The target is bacterial acyl carrier protein: MTTTEKVCELILELKKKNISPADLKPEALLVDDLNLDSLDFTELMVLAEDAFAIQIPLEDTESLKTIGDAVEYFDKRLAG

The starting nanobody, numbered sequentially along its chain, is: EVQLVESGGGLVQAGGSLRLSCVASGIGADSYFRAWYRQPPGNERDWVATILGRKLYYADSVKGRFTVSRDNAKNTLYLQMNSLEPEDTATYYCWDFERNIWGQGTLVTVSS

Predicted structure:
Amino acid sequence: MTTTEKVCELILELKKKNISPADLKPEALLVDDLNLDSLDFTELMVLAEDAFAIQIPLEDTESLKTIGDAVEYFDKRLAG
Amino acid sequence: EVQLVESGGGLVQAGGSLRLSCVASGIGADSYFRAWYRQPPGNERDWVATILGRKLYYADSVKGRFTVSRDNAKNTLYLQMNSLEPEDTATYYCWDFERNIWGQGTLVTVSS
């Protein structure tokens, strides 16, 4: 399962009654477009840490605005 | 870079069926995150269906009538459209999430 598939599946699992697959675009803003509040965002990061078997420093999360940002970030972490 | 080419559109009577194809070529042609959209004449582009890994998702308006499938050996995504109605008339587009690109579209016209 690719990074993109994992990230998008986690988002759908977290918000499945509030968003549809049509909302999933690389440019979709996690907060403004997908309506993740601070609790949702924190939970997404915890789920991602478990799914990717990594730890995400808090400073890294501040640059993760879109789905594309998240996918790119995790791809880099998994390659290194 | 990946390129998408749709085909299979045409004129069909209400109640009929069509199968659309989206052939992918180039780098990323084997992606598992693709979607079908459609743009009715004079309207905005509407989501139809998505394939994400092994999971399939459909818009409510097409559930039970449309089926997405994939031939991995040919890097081809299909949209089987059954029980077509005039409101299904649109240009149908294939979309790739990873590269955020669209095909050229294939026109489907459903006559009453």

All structures and outcomes described here are computed, and none has been measured in an experiment.

The variant Y32R+Y57R+F97Y ranks worse than the starting design, the first incumbent. It exchanges aromatic rings in CDR1 and CDR2 for positive charges and adds a hydroxyl in CDR3. Neither design is placed reliably on the target, so contacts cannot explain the loss.

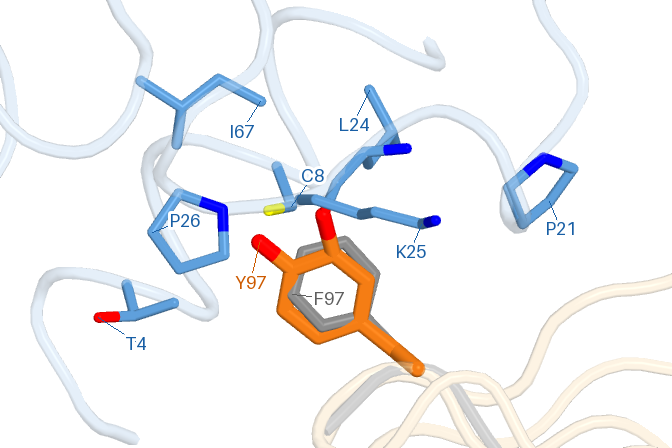
F97Y near target Cys8, Leu24 and Ile67, with the old binder laid onto the new pose, the old side chain gray, the new one orange and target residues blue. Throughout, dashed lines are the polar contacts of just the one model drawn; the text counts only contacts that most of the models share.

With L52H, predicted affinity decreases. A polar imidazole replaces an aliphatic side chain in CDR2, and the binding geometry remains uncertain.

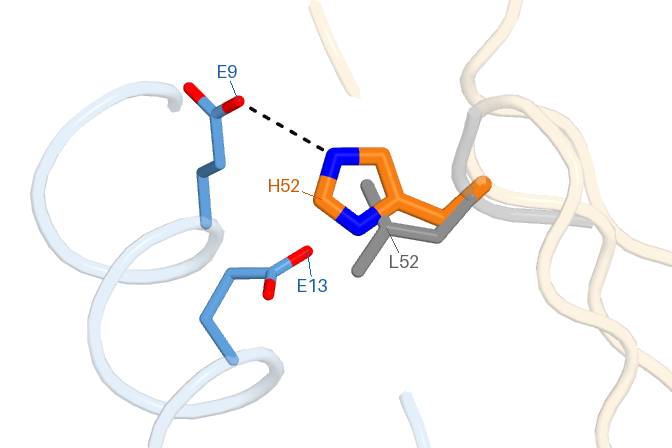
L52H with target Glu9 and Glu13, the old binder overlaid on the new pose.

Y32E+L52E+N100H is inferior by the score. CDR1 and CDR2 each gain a carboxylate, which might be unwelcome on an acidic target, but there is no dependable pose and the mutations cannot be judged separately.

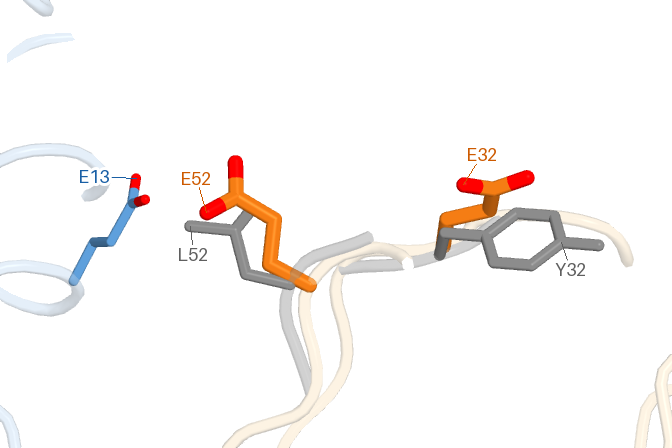
L52E and Y32E with target Glu13, the old binder overlaid on the new pose.

L52W is predicted to destabilize the complex. The indole keeps this CDR2 position hydrophobic while adding considerable bulk, though the modelled arrangement is too uncertain to establish a clash.

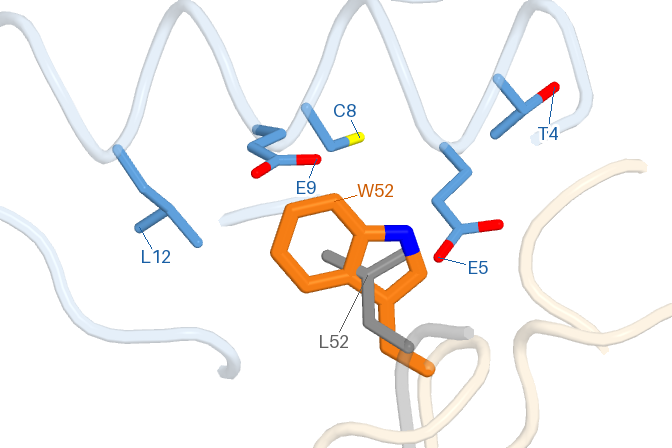
L52W among target Glu5, Cys8, Glu9 and Leu12.

The charge reversal D30R in CDR1 ranks worse. No trustworthy contacts emerge, and the result suggests that simply adding positive charge is not enough against this acidic protein.

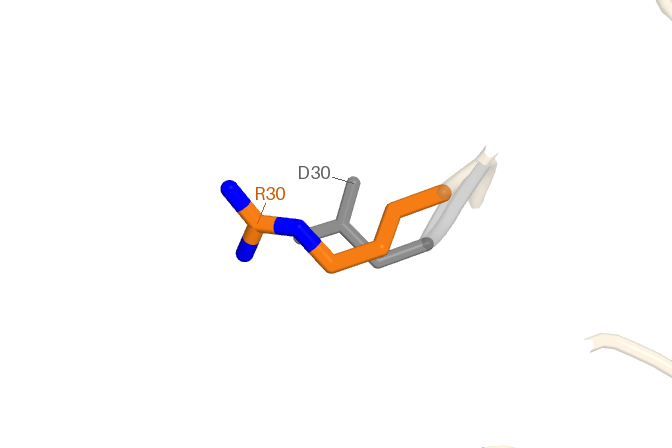
D30R, with no target residue close enough to be drawn.

Predicted affinity decreases with F33Y. The mutation retains the CDR1 ring and adds a hydroxyl, which would need a polar partner if buried. Its surroundings are unresolved.

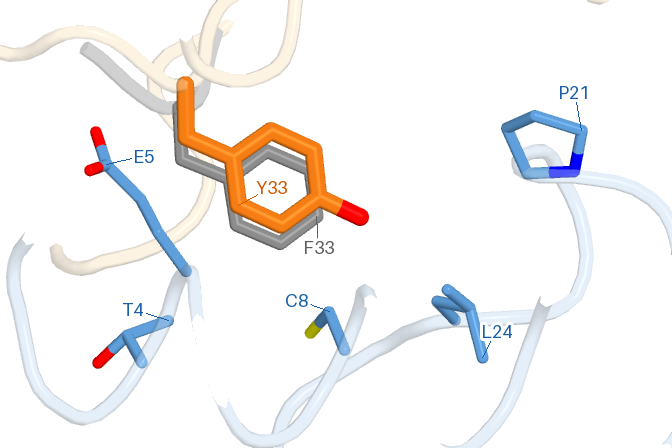
F33Y beside target Thr4, Cys8 and Leu24.

T50V is inferior to the incumbent by the score. Valine preserves the branched shape of this CDR2 threonine, with a methyl in place of the hydroxyl, and the nanobody still finds no definite orientation.

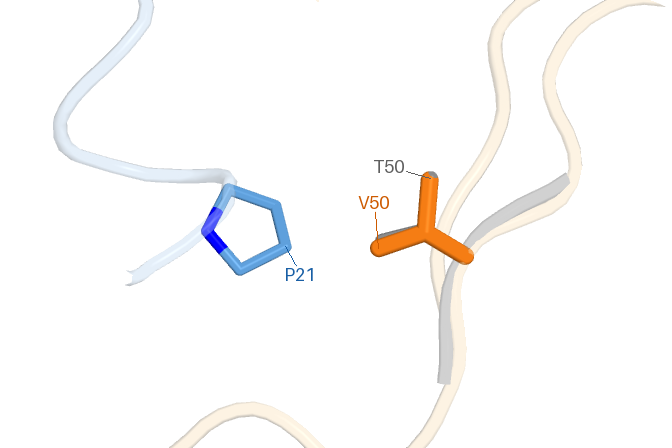
T50V with target Pro21, the old binder overlaid on the new pose.

L52R also ranks worse, without a reliable pose. Histidine, tryptophan and arginine have now each lost as single replacements for binder Leu52, which suggests a preference for a moderately sized aliphatic side chain.

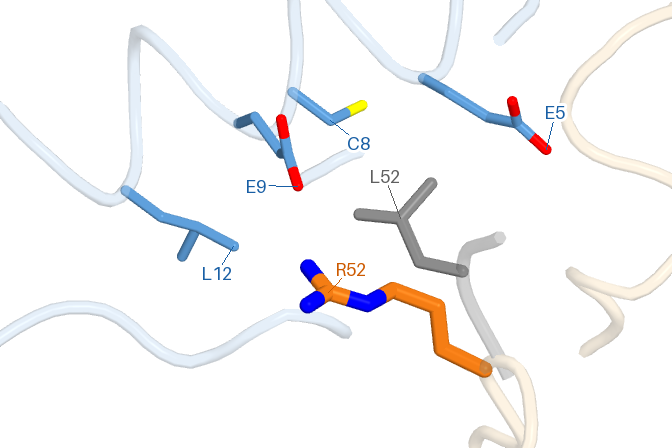
L52R near target Glu5, Cys8, Glu9 and Leu12.

F33L+K55R+F97V is predicted to destabilize the complex. Rings in CDR1 and CDR3 give way to smaller aliphatic groups, while CDR2 keeps its positive charge. With no credible contacts, this variant alone cannot show which change is costly.

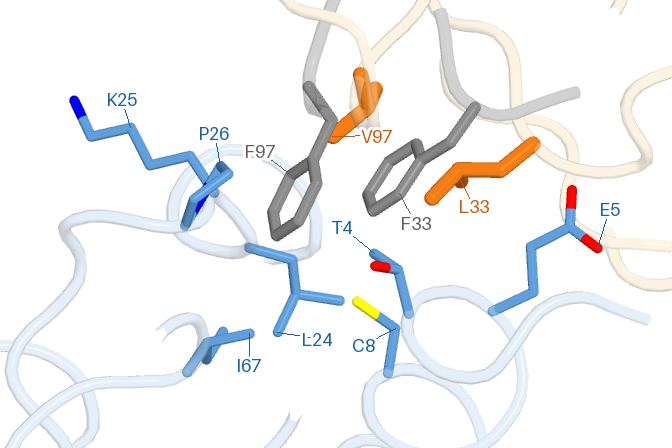
F97V and F33L with target Thr4, Cys8, Leu24 and Ile67.

E98Y decreases predicted affinity. It replaces a CDR3 carboxylate with a large neutral ring, and the geometry is again too doubtful to supply a reason.

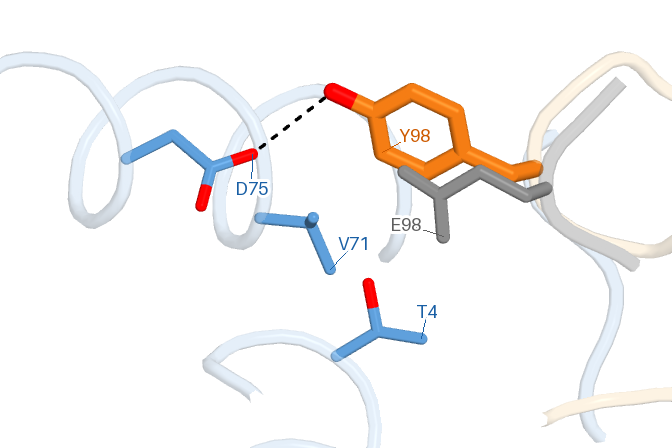
E98Y near target Thr4, Val71 and Asp75.

W95E ranks worse, leaving the starting design as the incumbent. CDR3 trades a broad aromatic surface for a flexible acid, but neither side chain can be assigned target partners with confidence.

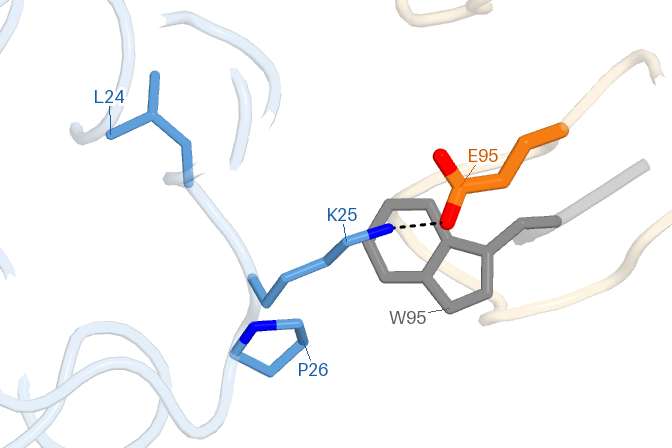
W95E beside target Leu24, Lys25 and Pro26.

With F33L alone, the modelled interface improves, and the variant becomes the incumbent. The nanobody now takes a well-defined position, with Leu33 of CDR1 resting against Thr4 in a target helix. Leucine is still hydrophobic but smaller than phenylalanine or tyrosine, and may fit this helical surface more easily. The same mutation lost when accompanied by K55R+F97V, so one or both of those changes apparently outweighed its benefit.

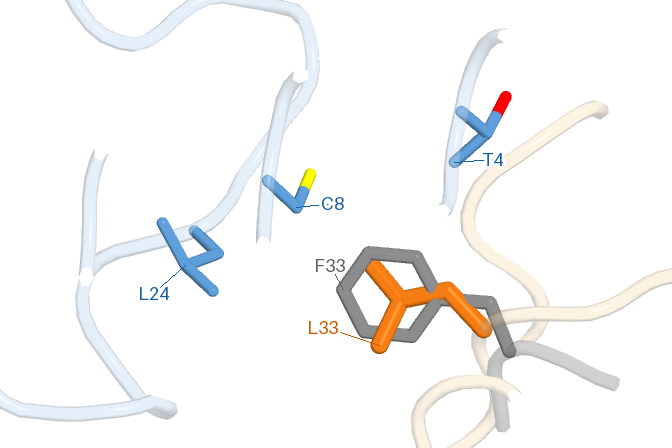
F33L with target Thr4, Cys8 and Leu24.

Adding Y32Q increases predicted affinity greatly, and the mutation is carried forward with F33L. Binder Tyr32 lies against target Thr2 and Glu5, where a loop leads into the helix, and Gln32 touches the same residues. The contacts therefore do not explain the size of the gain. A slimmer, flexible amide may simply suit this polar patch better than a rigid ring.

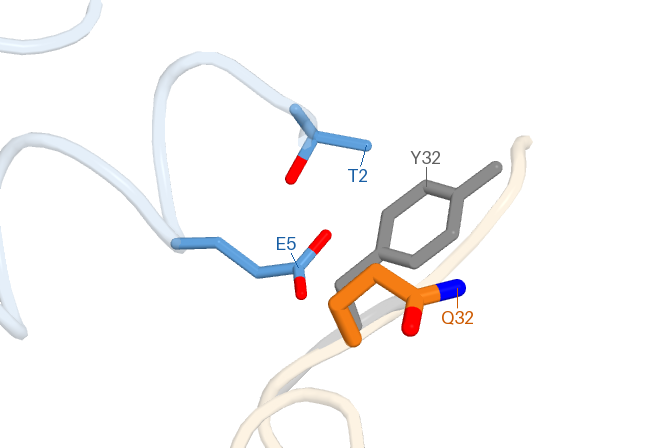
Y32Q beside target Thr2 and Glu5.

On this new incumbent, W95E ranks far worse. Here binder Trp95 is seen to lie against Lys25 and Pro26 in a target loop, whereas the glutamate variant has no dependable pose. An indole can cover both a proline ring and the hydrocarbon stem of a lysine. Glutamate offers little such surface, and any attraction to the lysine seems not to compensate, in keeping with its earlier loss.

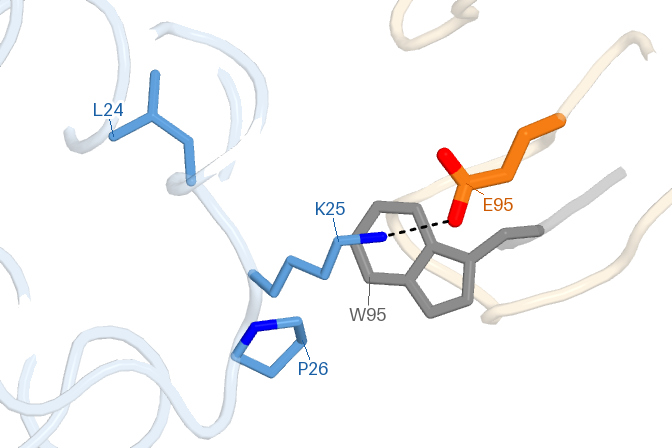
W95E at the target loop residues Leu24, Lys25 and Pro26.

T50N is predicted to destabilize the complex severely. Binder Thr50 packs against target Pro21, and with asparagine the placement of the whole nanobody becomes uncertain. Threonine's compact branched shape may suit the proline ring better than an amide does. Shape is unlikely to be the whole explanation, since the similarly shaped valine also lost, albeit in the starting design.

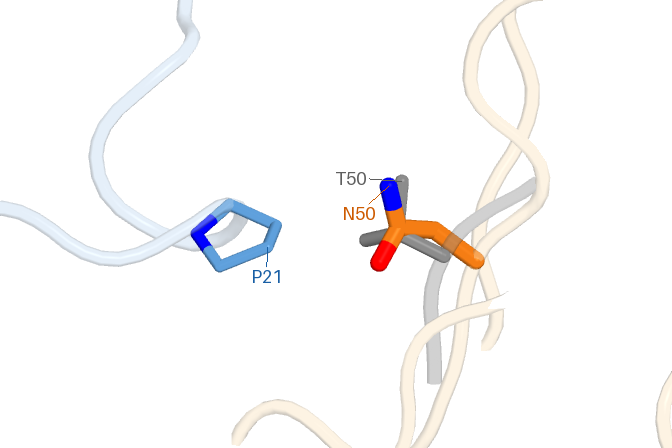
T50N near target Pro21, the variant laid onto the earlier design's pose.

D30P+Q32T+E98D is superior by the score, and all three mutations join Leu33 in the incumbent. Binder Thr32 keeps the packing against target Thr2 and Glu5 and adds a hydrogen bond to Thr2. In CDR3, Asp98 preserves the hydrogen bond that Glu98 made to target Thr4, using a shorter side chain. Binder position 30 has no consistent target contact as either aspartate or proline, so any effect there is probably indirect, perhaps a stiffening of CDR1. Nearby, binder Leu33 now reaches target Cys8 as well. The new hydrogen bond and the wider packing are plausible sources of the gain, but no single mutation can take the credit.

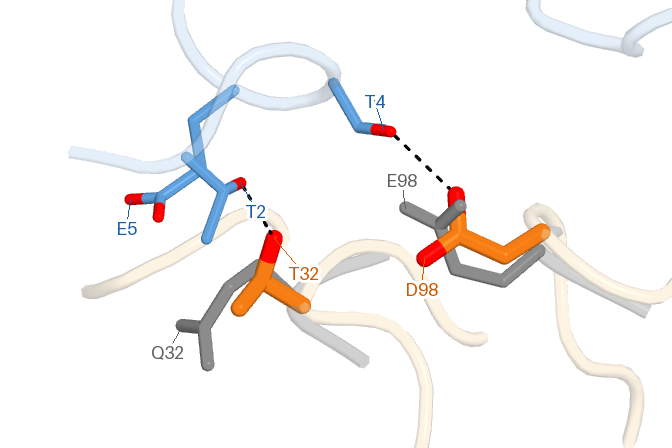
Q32T and E98D with target Thr2, Thr4 and Glu5.

The modelled interface deteriorates sharply with L33E. Binder Leu33 sits against target Thr4 and Cys8, whereas Glu33 only grazes these residues and Leu24. The loss spreads: binder Thr32 no longer packs against target Glu5, nor binder Thr50 against target Pro21. A carboxylate is costly to strip of water in largely nonpolar surroundings, and it appears to loosen the fit of both CDR1 and CDR2.

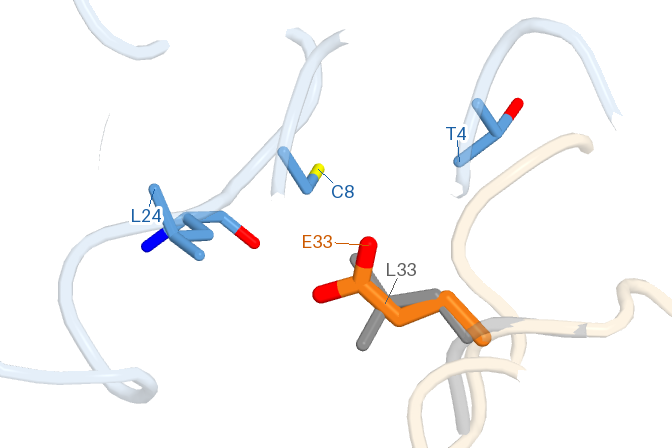
L33E among target Thr4, Cys8 and Leu24.

T32Y+L33F+R54T ranks far worse than the incumbent. Binder Tyr32 still meets target Thr2 and Glu5 but lacks the hydrogen bond to Thr2. Binder Phe33 retains target Thr4 and Cys8 and adds Leu24, while binder Asp98 gains packing against Thr4. In CDR2, Arg54 has no persistent partner, and its replacement only brushes target Glu5. Touching more of the target thus does not guarantee a better prediction. The restored CDR1 rings are the likeliest cause, since replacing each one singly helped earlier, although a contribution from R54T cannot be excluded.

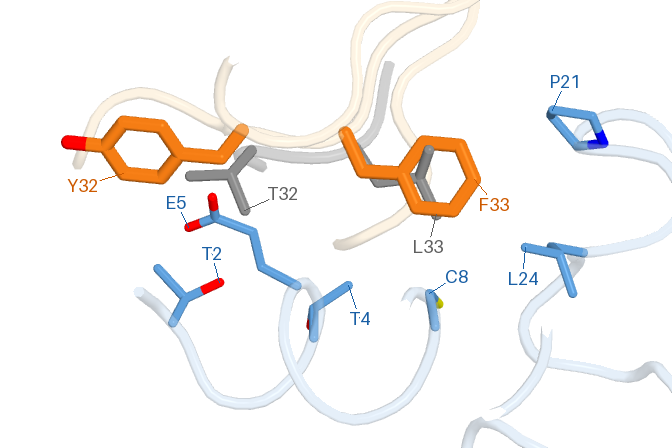
L33F and T32Y with target Thr2, Thr4, Glu5, Cys8 and Leu24.

With L52F, predicted affinity decreases steeply. Binder Leu52 lies along the target helix against Glu5, Cys8 and Glu9, while the phenylalanine variant cannot be placed with confidence. Leucine probably covers the cysteine and the nonpolar portions of the glutamates. Together with the earlier losses at this position, the result suggests that size and shape matter as well as hydrophobicity.

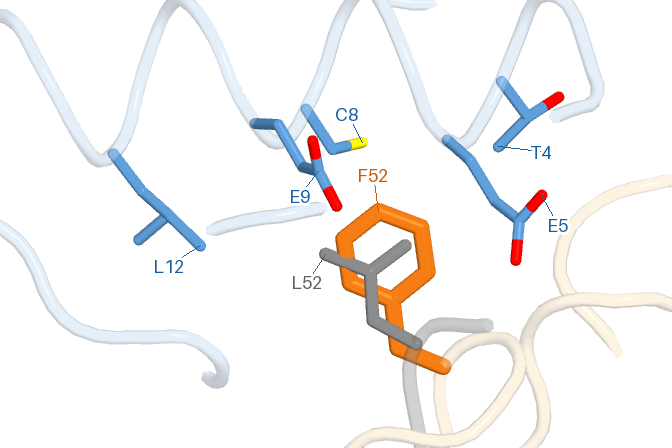
L52F beside target Glu5, Cys8, Glu9 and Leu12.

The best design overall carries D30P+Y32T+F33L+E98D. It ranks far better than the start and has a confidently predicted interface.

Its sequence is: EVQLVESGGGLVQAGGSLRLSCVASGIGAPSTLRAWYRQPPGNERDWVATILGRKLYYADSVKGRFTVSRDNAKNTLYLQMNSLEPEDTATYYCWDFDRNIWGQGTLVTVSS

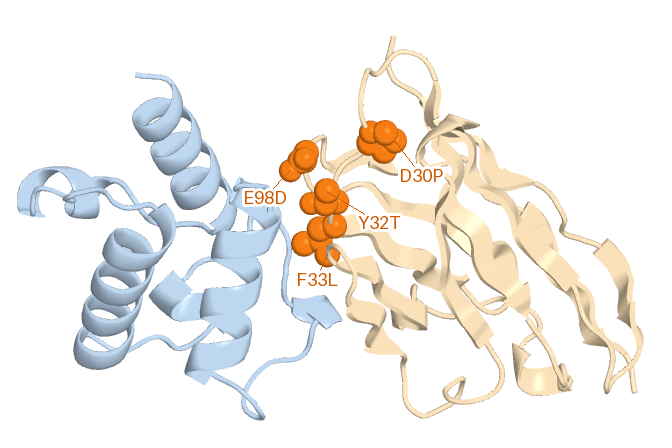
The whole final complex, with the target pale blue, the binder pale orange and the side chains that differ from the start as orange spheres.

The predictions favor a binder that covers the target's first helix and the stretch from Pro21 to Glu27. Against the helix, they prefer side chains of modest size. Binder position 33 does best as leucine, on target Thr4 and Cys8, and so does position 52, on Glu5, Cys8 and Glu9. Binder position 32 favors a neutral polar residue: glutamine is far superior to tyrosine by the score, and threonine, introduced alongside other mutations, hydrogen-bonds to target Thr2.

Aromatic residues carry much of the remaining modelled interface. Binder Phe97 spans target Thr4, Cys8, Leu24, Lys25, Pro26 and Ile67, and binder Trp95 covers Lys25 and Pro26. Target Pro21 is met by binder Thr50, by Tyr57, which also reaches target Leu12, and by framework Trp47, which also reaches target Ala22. Polar links complete the site: a salt bridge from binder Lys55 to target Glu9, and hydrogen bonds from binder Asp98 to target Thr4 and from binder Asn100 to target Glu27. Binder positions 47, 55, 57, 97 and 100 are never varied alone, so the case for their side chains rests mainly on modelled contacts.

The predictions disfavor rings or charges in place of the leucines at binder positions 33 and 52, tyrosine at 32 or 98, valine or asparagine at 50, and an acid in place of Trp95. They favor a close fit of compact side chains along the helix, with aromatic cover kept over the target's prolines.